The site on this Calotrichaceae protein, a transposase IS891/IS1136/IS1341 domain-containing protein, poses a problem of mixed chemistry. Aromatic and aliphatic side chains from a helix and nearby strands lie beside loops with charges and exposed backbone, so a binder has to cover nonpolar surface without leaving buried polar groups unpaired.

Target sequence: MSYIHLICQFWAHRFPFWGICQLQFDPKQKTLYFYCQTPAKRTTISKDADAIANLDIGIEQFVVVQQGYPDIVIQKR

Starting antibody Fv: VH: QVQLQQSRAELARPGASVKMSCKASGYTSGVYFIQWVKQRPGQALEWIGYIFPSDGDAKNNQKFKDKATLTADKSSSTAYMQLSSLTSDDSAVYYCARVSFAVEYWGQGTTLTVSS VL: DIVLTQSPAILSVTPGDSVSLSCRASQSVDSELHWYQQRSHESPRLLITYASSLQSGIPSRFSGNGSGTDFTLNINSVETEDFGMYFCQQAYDTPFTFGGGTKLEIK

Predicted complex (target, then binder):
């Protein structure tokens, strides 16, 4: 179990308003992807864009992905 | 700037126990774990284990399972390590580090001296 | 446990030299390899994450490369502040082991 896997496992338990989303971290681009299971989850995460942009976790950008919808890109502020 | 403040140097007798602390100052919310690392003088770093301070989920290196106990206090964002049954081999500097996806913050270290 | 073997154990150089430090893993750790600097009497300082990603605030003379089992930390034009110990750590699987270190010292 790696650093990334440990941190991703706790994400869904630590942020219940975001629900269960599949997380994927790209260390080369320091990008965290949220693969949403429903459009409602995409909307819920996007409402927290300000809070997400200010997280001190070493991420440069956050990408919310939902099949059938445009990606939402949130830059680290 | 996040700073990890570790508890003061400890002097202990063989067979005793000590409990050290690691607390973030200037901390913001996030997802991270605290790792603990041992360094004897002039030697390499040894990984002791991790703890998620948010819920106390922890795992020790098997080498330290009977030596180190990792706990946390969620309300104060403080991680603790208790070392038991101390011997001279436990004399070292102990570091904590806050680890997230691609950023780490290290404490200043706590020196433990075990002398007979 | 995954064993990390660093070489050389000691590297004596003059400021201005360029050097490469090796870290070899006993099994593949993909790119889950971090590099740390530790100056005398200081805490470890993270330099490189995930084999090649330079940390914010670290001078660009530091770079890293490798994947799988063989990793390299490069220091182009060593400065006097660079002398000290260098460690690799694998972040692939618990226990997250460290290498034995390379001491970079002035010739």
């Amino acid at each position: 179990m790696s650093y990334i896997h440990l941190i991703c496992q706790f994400w869904a338990h630590r942020f219940p308003f975001w629900g269960i989303c599949q997380l994927q971290f790209d260390p080369k681009q320091k990008t965290l992807y949220f693969y949403c299971q429903t459009p409602a989850k995409r909307t819920t995460i996007s409402k927290d864009a300000d809070a997400i942009a200010n997280l001190d976790i070493g991420i440069e950008q956050f990408v919310v992905v939902q099949q059938g919808y445009p990606d939402i890109v949130i830059q680290k502020r | 700037q996040v700073q990890l403040q570790q508890s003061r140097a400890e002097l202990a007798r063989p067979g005793a126990s000590v409990k050290m602390s690691c607390k973030a100052s200037g901390y913001t919310s996030g997802v991270y774990f605290i790792q603990w690392v041992k360094q004897r003088p002039g030697q390499a770093l040894e990984w002791i284990g991790y703890i998620f301070p948010s819920d106390g989920d922890a795992k020790n290196n098997q080498k330290f399972k009977d030596k180190a106990t990792l706990t946390a206090d969620k309300s104060s964002s403080t991680a603790y390590m208790q070392l038991s049954s101390l011997t001279s081999d436990d004399s070292a500097v102990y570091y904590c580090a806050r680890v997230s996806f691609a950023v780490e913050y290290w404490g200043q270290g706590t020196t433990l001296t075990v002398s007979s | 446990d995954i064993v990390l073997t660093q070489s050389p154990a000691i590297l004596s150089v003059t400021p201005g030299d360029s050097v490469s430090l090796s870290c070899r893993a006993s099994q593949s750790v993909d790119s889950e390899l971090h590099w740390y600097q530790q100056r005398s009497h200081e805490s470890p300082r993270l330099l490189i994450t995930y084999a090649s990603s330079l940390q914010s605030g670290i001078p660009s003379r530091f770079s890293g490369n490798g994947s799988g089992t063989d990793f390299t930390l490069n220091i182009n034009s060593v400065e006097t502040e660079d002398f000290g110990m260098y460690f690799c750590q694998q972040a692939y699987d618990t226990p997250f082991t460290f290498g034995g270190g390379t001491k970079l010292e002035i010739k």

All structures and binding effects here are computed, and would take experiments to confirm. Antibody residues are marked HC (heavy chain) or LC (light chain) and numbered sequentially along each chain; unmarked residues belong to the target. Each variant is compared with the parent sequence, the best design up to that point.

## Variant 1: LC Y50A

LC Y50A removes a CDR-L2 ring that rests against target I4, F25 and P27. With it applied, predicted binding is reduced. Alanine reaches only P27, which suggests that the ring's broad nonpolar coverage is useful.

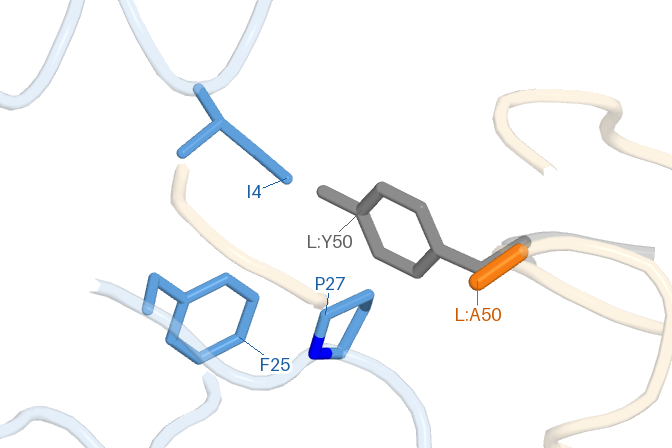
LC Y50A is shown with the old side chain in gray, the new one in orange, and target I4, F25 and P27 in blue. The close-ups each come from a single predicted structure, whose polar contacts are dashed; the text follows the consensus of the predictions, so the two can differ.

## Variant 2: LC Y50K

LC Y50K puts a long, charged side chain in place of the same ring over I4, F25 and P27. The modelled association is disfavored relative to the parent sequence. Lysine also keeps only P27, and although HC S29 gains contact with L55, length seems a poor substitute for a flat aromatic face.

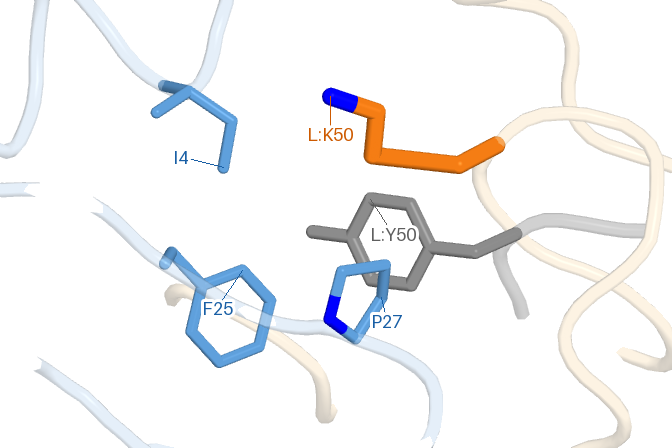
LC Y50K is shown beside target I4, F25 and P27.

## Variant 3: HC Q35L and LC A91Y

Both mutations alter partners of target Y3: HC Q35 hydrogen-bonds to it, while LC A91 lies against it and bonds backbone to backbone. In the model, the pair renders the binder less sticky. LC Y91 keeps both interactions, but HC L35, LC H34 and LC Q89 lose their hold on Y3, which now bonds to the CDR-H3 backbone. Crowding or lost polarity may have rearranged its pocket.

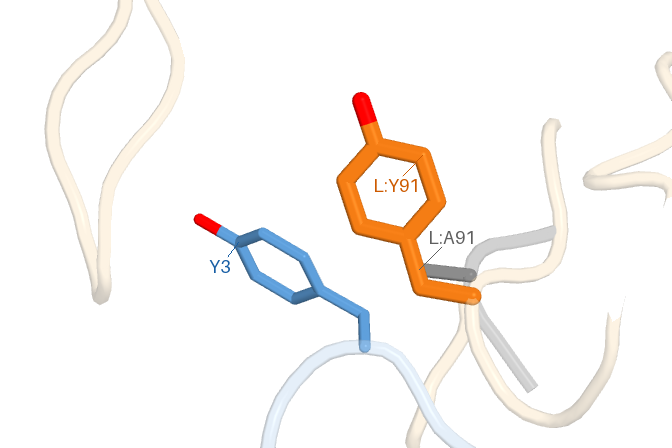
LC A91Y is shown with target Y3.

## Variant 4: LC T94Q

LC T94Q lengthens a CDR-L3 residue that only grazes M1. The mutant looks like a wash in the prediction. Glutamine brushes M1 and L6, probably too lightly to matter, and HC D55 slips off F10.

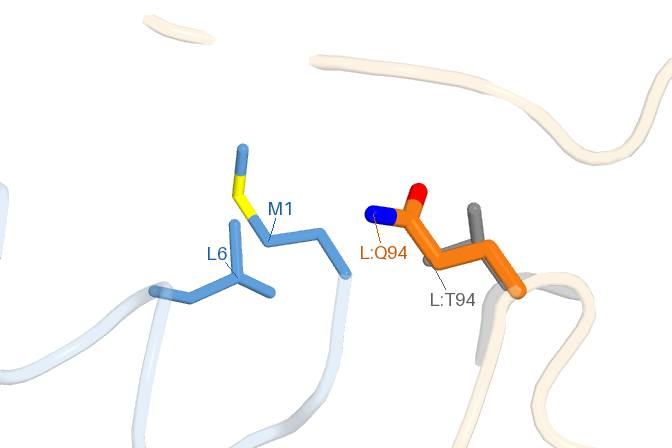
LC T94Q is shown near target M1 and L6.

## Variant 5: HC T28K/S54E/E104W

HC T28 and HC S54 have no stable target partner, and HC E104 just reaches Y3. The computed verdict on replacing all three is unchanged binding. HC E54 meets F10 and forms a salt bridge with R14, HC W104 leans on Y3, and HC K28 skims N54. These gains may be offset by loss of the salt bridge from HC R98 to D56 and the contact of LC H34 with Y3.

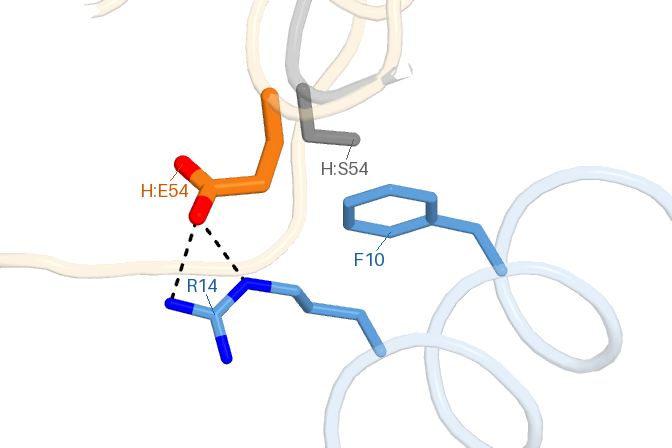
HC S54E is shown with target F10 and R14.

## Variant 6: HC Y50N/D55S and LC Y92R

Before mutation, HC Y50 covers L6, HC D55 touches F10, and LC Y92 shares a backbone hydrogen bond with S2. With all three changes applied, binding is predicted to be maintained. Both heavy-chain contacts fade, while HC Y27 gains a bond to the N54 backbone. LC R92 retains the S2 bond, as is plausible for an interaction that uses no side chain.

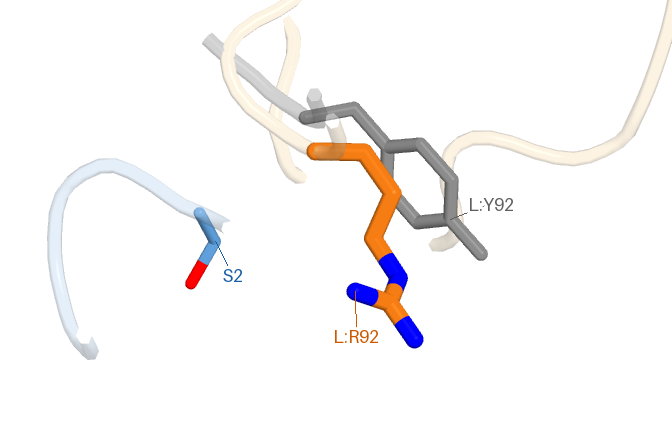
LC Y92R is shown beside target S2.

## Variant 7: LC S52D/S53N

This pair changes two CDR-L2 serines: LC S52 has no lasting contact, and LC S53 bonds to the P27 backbone. The predicted association is on par with the parent sequence. LC D52 forms a salt bridge with K28, LC N53 trades the hydrogen bond for packing on P27, and CDR-H1 gains contacts with N54 and I57. The charge pair may do little more than repay the cost of shedding water.

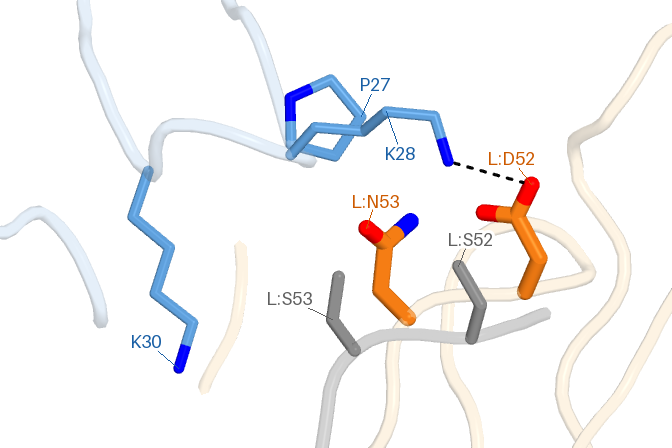
LC S52D/S53N is shown with target P27, K28 and K30.

## Variant 8: HC D55S

HC D55S, now alone, shortens the CDR-H2 aspartate lying against F10. It leaves the modelled binder no more or less sticky. Serine makes no stable contact, so the meeting of a carboxylate with this ring was probably worth little.

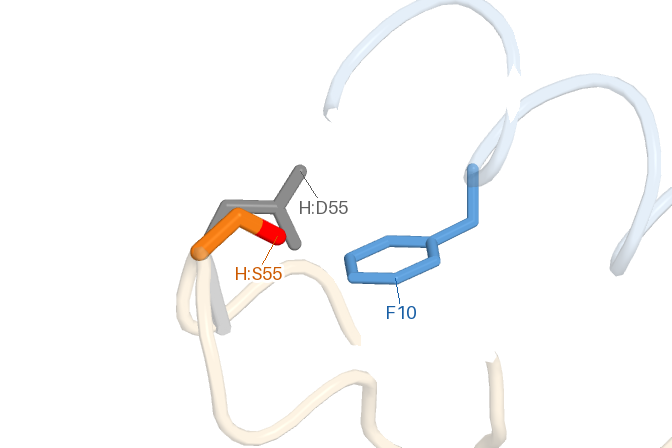
HC D55S is shown near target F10.

## Variant 9: HC R98K/A102D and LC S53I

In the parent sequence, HC R98 grips D56 by a salt bridge and a hydrogen bond. HC A102 touches K30 and G58 and bonds to the I57 backbone, while LC S53 bonds to P27. The predicted verdict on the three mutations is a tie. HC D102 keeps the backbone bond and pairs with K30, and LC I53 meets K28, but HC K98 lets go of D56. One salt bridge may simply replace another.

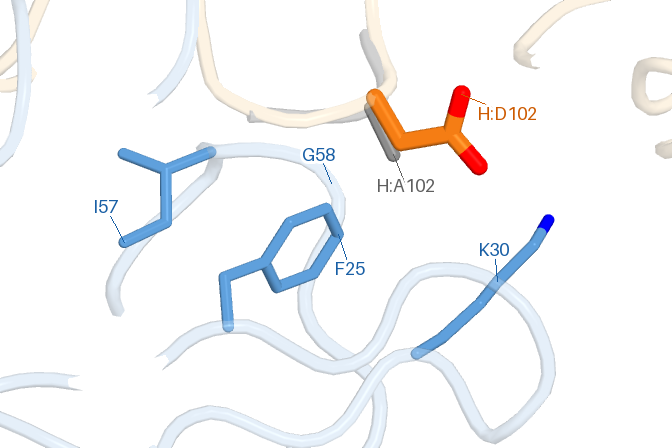
HC A102D is shown with target F25, K30, I57 and G58.

## Variant 10: HC F33Y/Y105F

These mutations add a hydroxyl to HC F33, which sits on Y3 and I7, and remove one from HC Y105, which touches and hydrogen-bonds to D56. The computed verdict is greatly reduced binding. No reliable bound structure emerges, so contacts cannot explain it. A poorly accommodated hydroxyl or the missing D56 bond could each contribute.

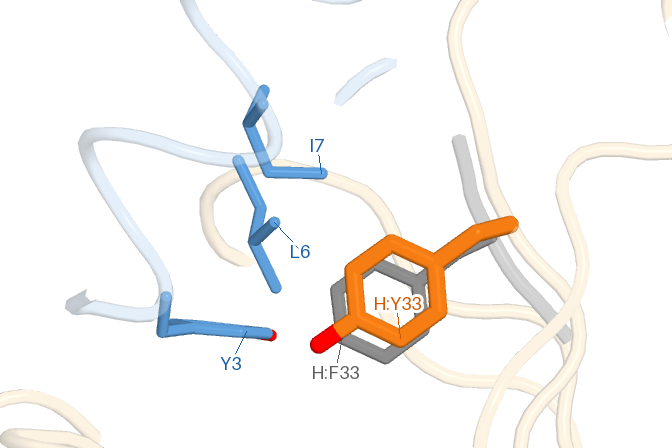
HC F33Y is shown with target Y3, L6 and I7.

## Variant 11: HC S100W/A102N and LC S53I

Larger residues replace HC S100, which touches I57; HC A102, which meets K30, I57 and G58; and LC S53, the partner of P27. With these applied, expected binding is reduced. HC W100 stays on I57, HC N102 meets F25 and G58, and LC I53 touches P27 and K28. Both CDR-H3 backbone bonds to I57 vanish, along with the D56 salt bridge, suggesting that the loop sits less well.

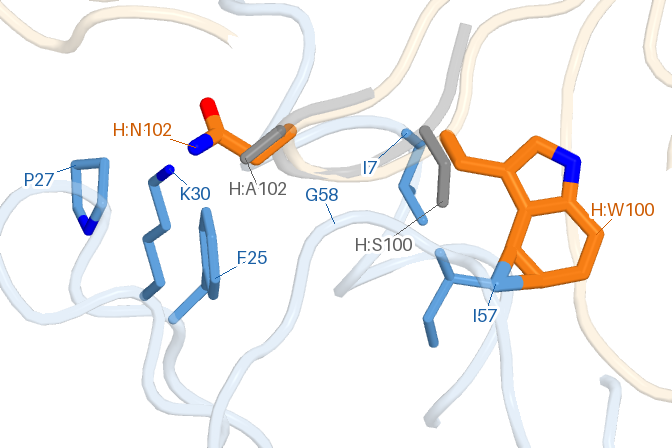
HC S100W/A102N is shown among target I7, F25, P27, K30, I57 and G58.

## Variant 12: HC F101V

HC F101V shrinks the CDR-H3 residue lodged among I7, C8, W11, F25, L32, I57 and I59. Its computed association is on par with the parent sequence, still the starting design. Valine loses the backbone bond to I57 but keeps packing against F25, L32, I57 and I59, while HC A102 reaches F25 and HC D55 bonds to H13. This pocket apparently does not require an aromatic ring.

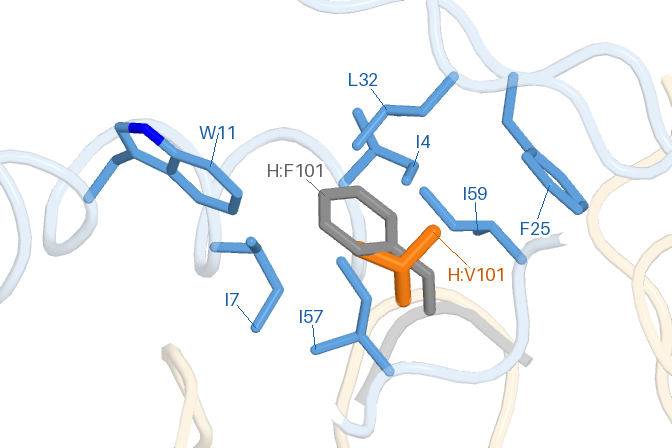
HC F101V is shown among target I4, I7, W11, F25, L32, I57 and I59.

## Variant 13: HC V103L

HC V103L extends a CDR-H3 side chain resting on I57 and G58. The mutant looks like an improvement in the prediction and becomes the parent sequence. Leucine lies on D56 and I57 and may cover this loop better. The contacts do not readily explain the gain, since the HC R98 salt bridge, the HC A102 backbone bond and HC Y105 packing all disappear.

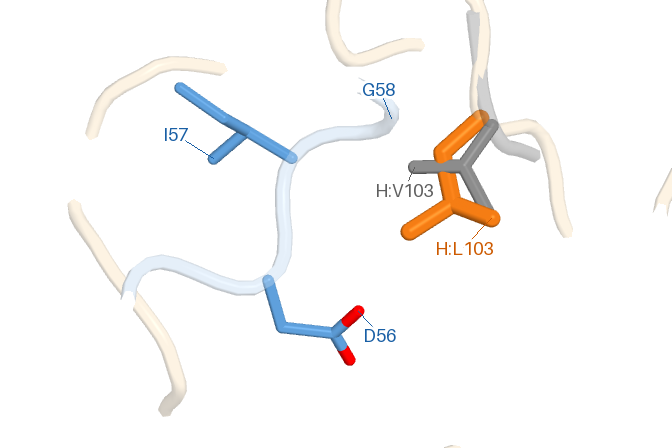
HC V103L is shown beside target D56, I57 and G58.

## Variant 14: HC F101L/A102M and LC A91S

Here HC F101 starts in its nonpolar pocket, HC A102 on K30 and G58, and LC A91 against Y3. The modelled verdict on mutating them is unchanged binding, so the parent sequence stays. HC L101 keeps only F25, L32 and I57, while HC M102 adds F25, P27 and I59 and restores the I57 backbone bond, perhaps compensating. The small LC S91 engages Y3 as alanine does.

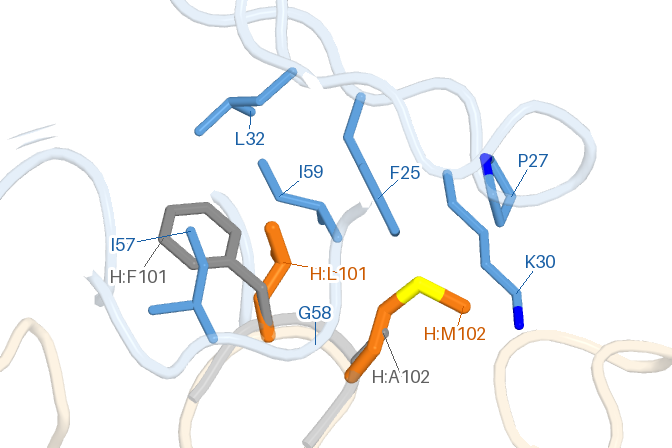
HC F101L/A102M is shown with target F25, P27, K30, L32, I57, G58 and I59.

## Variant 15: HC F52L/F101L/L103V

Leucines replace HC F52, on L6 and F10, and the pocket residue HC F101, while HC L103, on D56 and I57, returns to valine. Together they render the modelled binder far stickier, and this becomes the parent sequence.

HC L52 adds Q9, HC L101 holds F25, L32 and I57, and HC V103 regains G58. HC V31, HC Y32 and HC S54 close around F10, although a few contacts lapse, including HC F33 with I7. Removing two rigid rings may let the heavy chain settle against the helix, but no single mutation can take the credit.

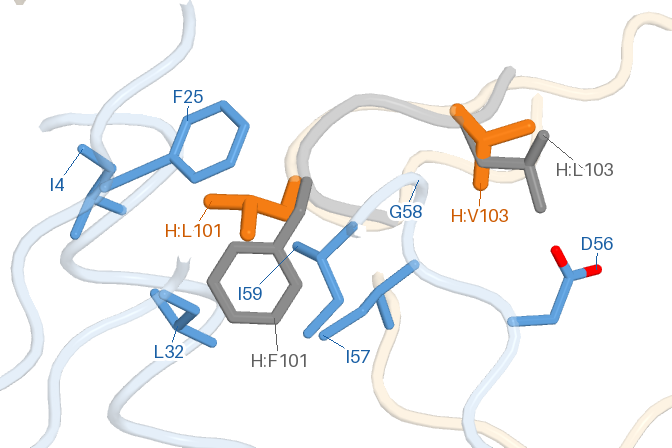
HC F101L/L103V is shown with target I4, F25, L32 and the loop from D56 to I59.

## Variant 16: HC F33E and LC Y92D/D93F

Acidic residues replace HC F33, now on Y3 and L6, and LC Y92, which skims M1 and S2. Phenylalanine replaces LC D93, which bonds to the M1 backbone. With these applied, predicted binding is sharply reduced. The complex is too uncertain to read contacts from, though a charge facing nonpolar helix surface is a plausible cause.

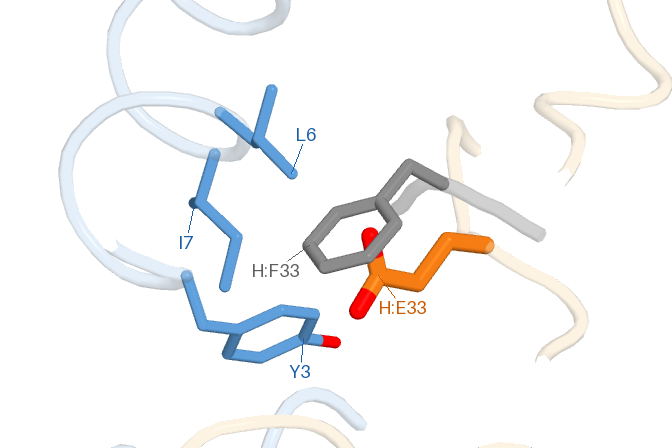
HC F33E is shown with target Y3, L6 and I7.

## Variant 17: HC F33I and LC L54I/A91V

Beta-branched residues replace HC F33 on Y3 and L6, LC A91 on Y3, and LC L54, whose backbone bonds to K30. The predicted association is disfavored relative to the parent sequence. HC I33 and LC V91 keep the same partners, and contacts appear elsewhere with F10 and I7, but LC I54 loses the K30 bond. That loss or a poorer fit around Y3 could be responsible.

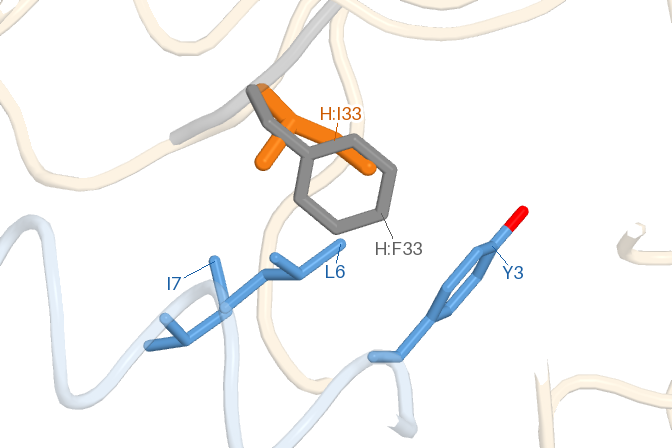
HC F33I is shown beside target Y3, L6 and I7.

## Variant 18: HC L101I and LC E32V

HC L101I moves the branch point of the side chain touching F25, L32 and I57, and LC E32V removes a charge that grazes I4. The mutant looks like an improvement in the model and is carried forward. HC I101 adds I7 and I59, while LC V32 has no stable contact. HC S29 gains a backbone bond with D56, and HC Q35 loses its bond to Y3. Fuller pocket packing is a likely reason, though removing the charge may also help.

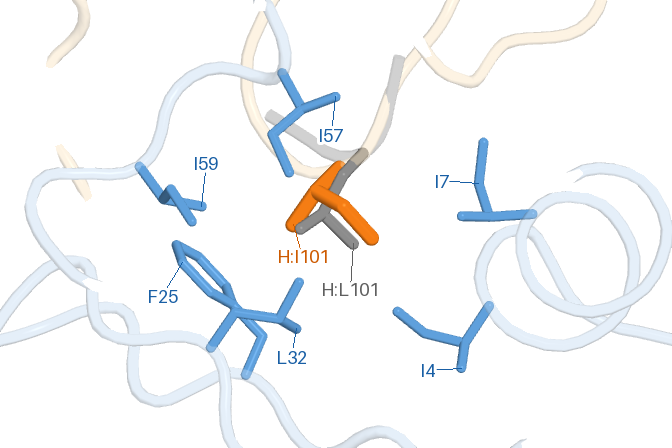
HC L101I is shown among target I4, I7, F25, L32, I57 and I59.

## What the target asks of a binder

The best design is variant 18, which differs from the start by HC F52L/F101I and LC E32V. It is predicted to bind far better than the starting Fv, with a confidently modelled interface.

Final sequence: VH: QVQLQQSRAELARPGASVKMSCKASGYTSGVYFIQWVKQRPGQALEWIGYILPSDGDAKNNQKFKDKATLTADKSSSTAYMQLSSLTSDDSAVYYCARVSIAVEYWGQGTTLTVSS VL: DIVLTQSPAILSVTPGDSVSLSCRASQSVDSVLHWYQQRSHESPRLLITYASSLQSGIPSRFSGNGSGTDFTLNINSVETEDFGMYFCQQAYDTPFTFGGGTKLEIK

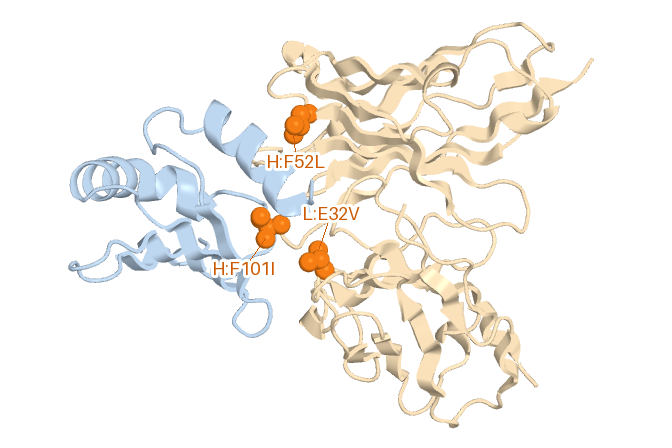
The final complex is shown with the target in pale blue, the binder in pale orange, and HC F52L/F101I and LC E32V as orange spheres.

The predictions favor a nonpolar side chain at HC 101 in the pocket of I7, F25, L32, I57 and I59. Shape seems to count for more than size: valine matches phenylalanine, and the best design uses isoleucine. Beside it, compact HC S100, HC A102 and HC V103 follow the target loop at I57 and G58, and HC Y105 hydrogen-bonds to D56. Leucine at HC 103 helps in the starting background but is untested in the final one.

Along the helix, the favored design keeps phenylalanine at HC 33 against Y3 and L6, and surrounds F10 with HC V31, HC Y32, HC L52 and HC S54. Y3 is further held by a small residue at LC 91, a hydrogen bond from LC Q89 and the ring of LC F96. Over F25 and P27, tyrosine at LC 50 is preferred to alanine or lysine.

The predictions argue against removing that ring. They also caution against changing HC F33, putting a bulky residue at LC 91, or enlarging HC 100 and HC 102 together, although these lessons come only from combined mutations. Variants that add salt bridges to R14, K28 or K30 bring no net predicted gain, so the better prospect appears to be a closer nonpolar fit.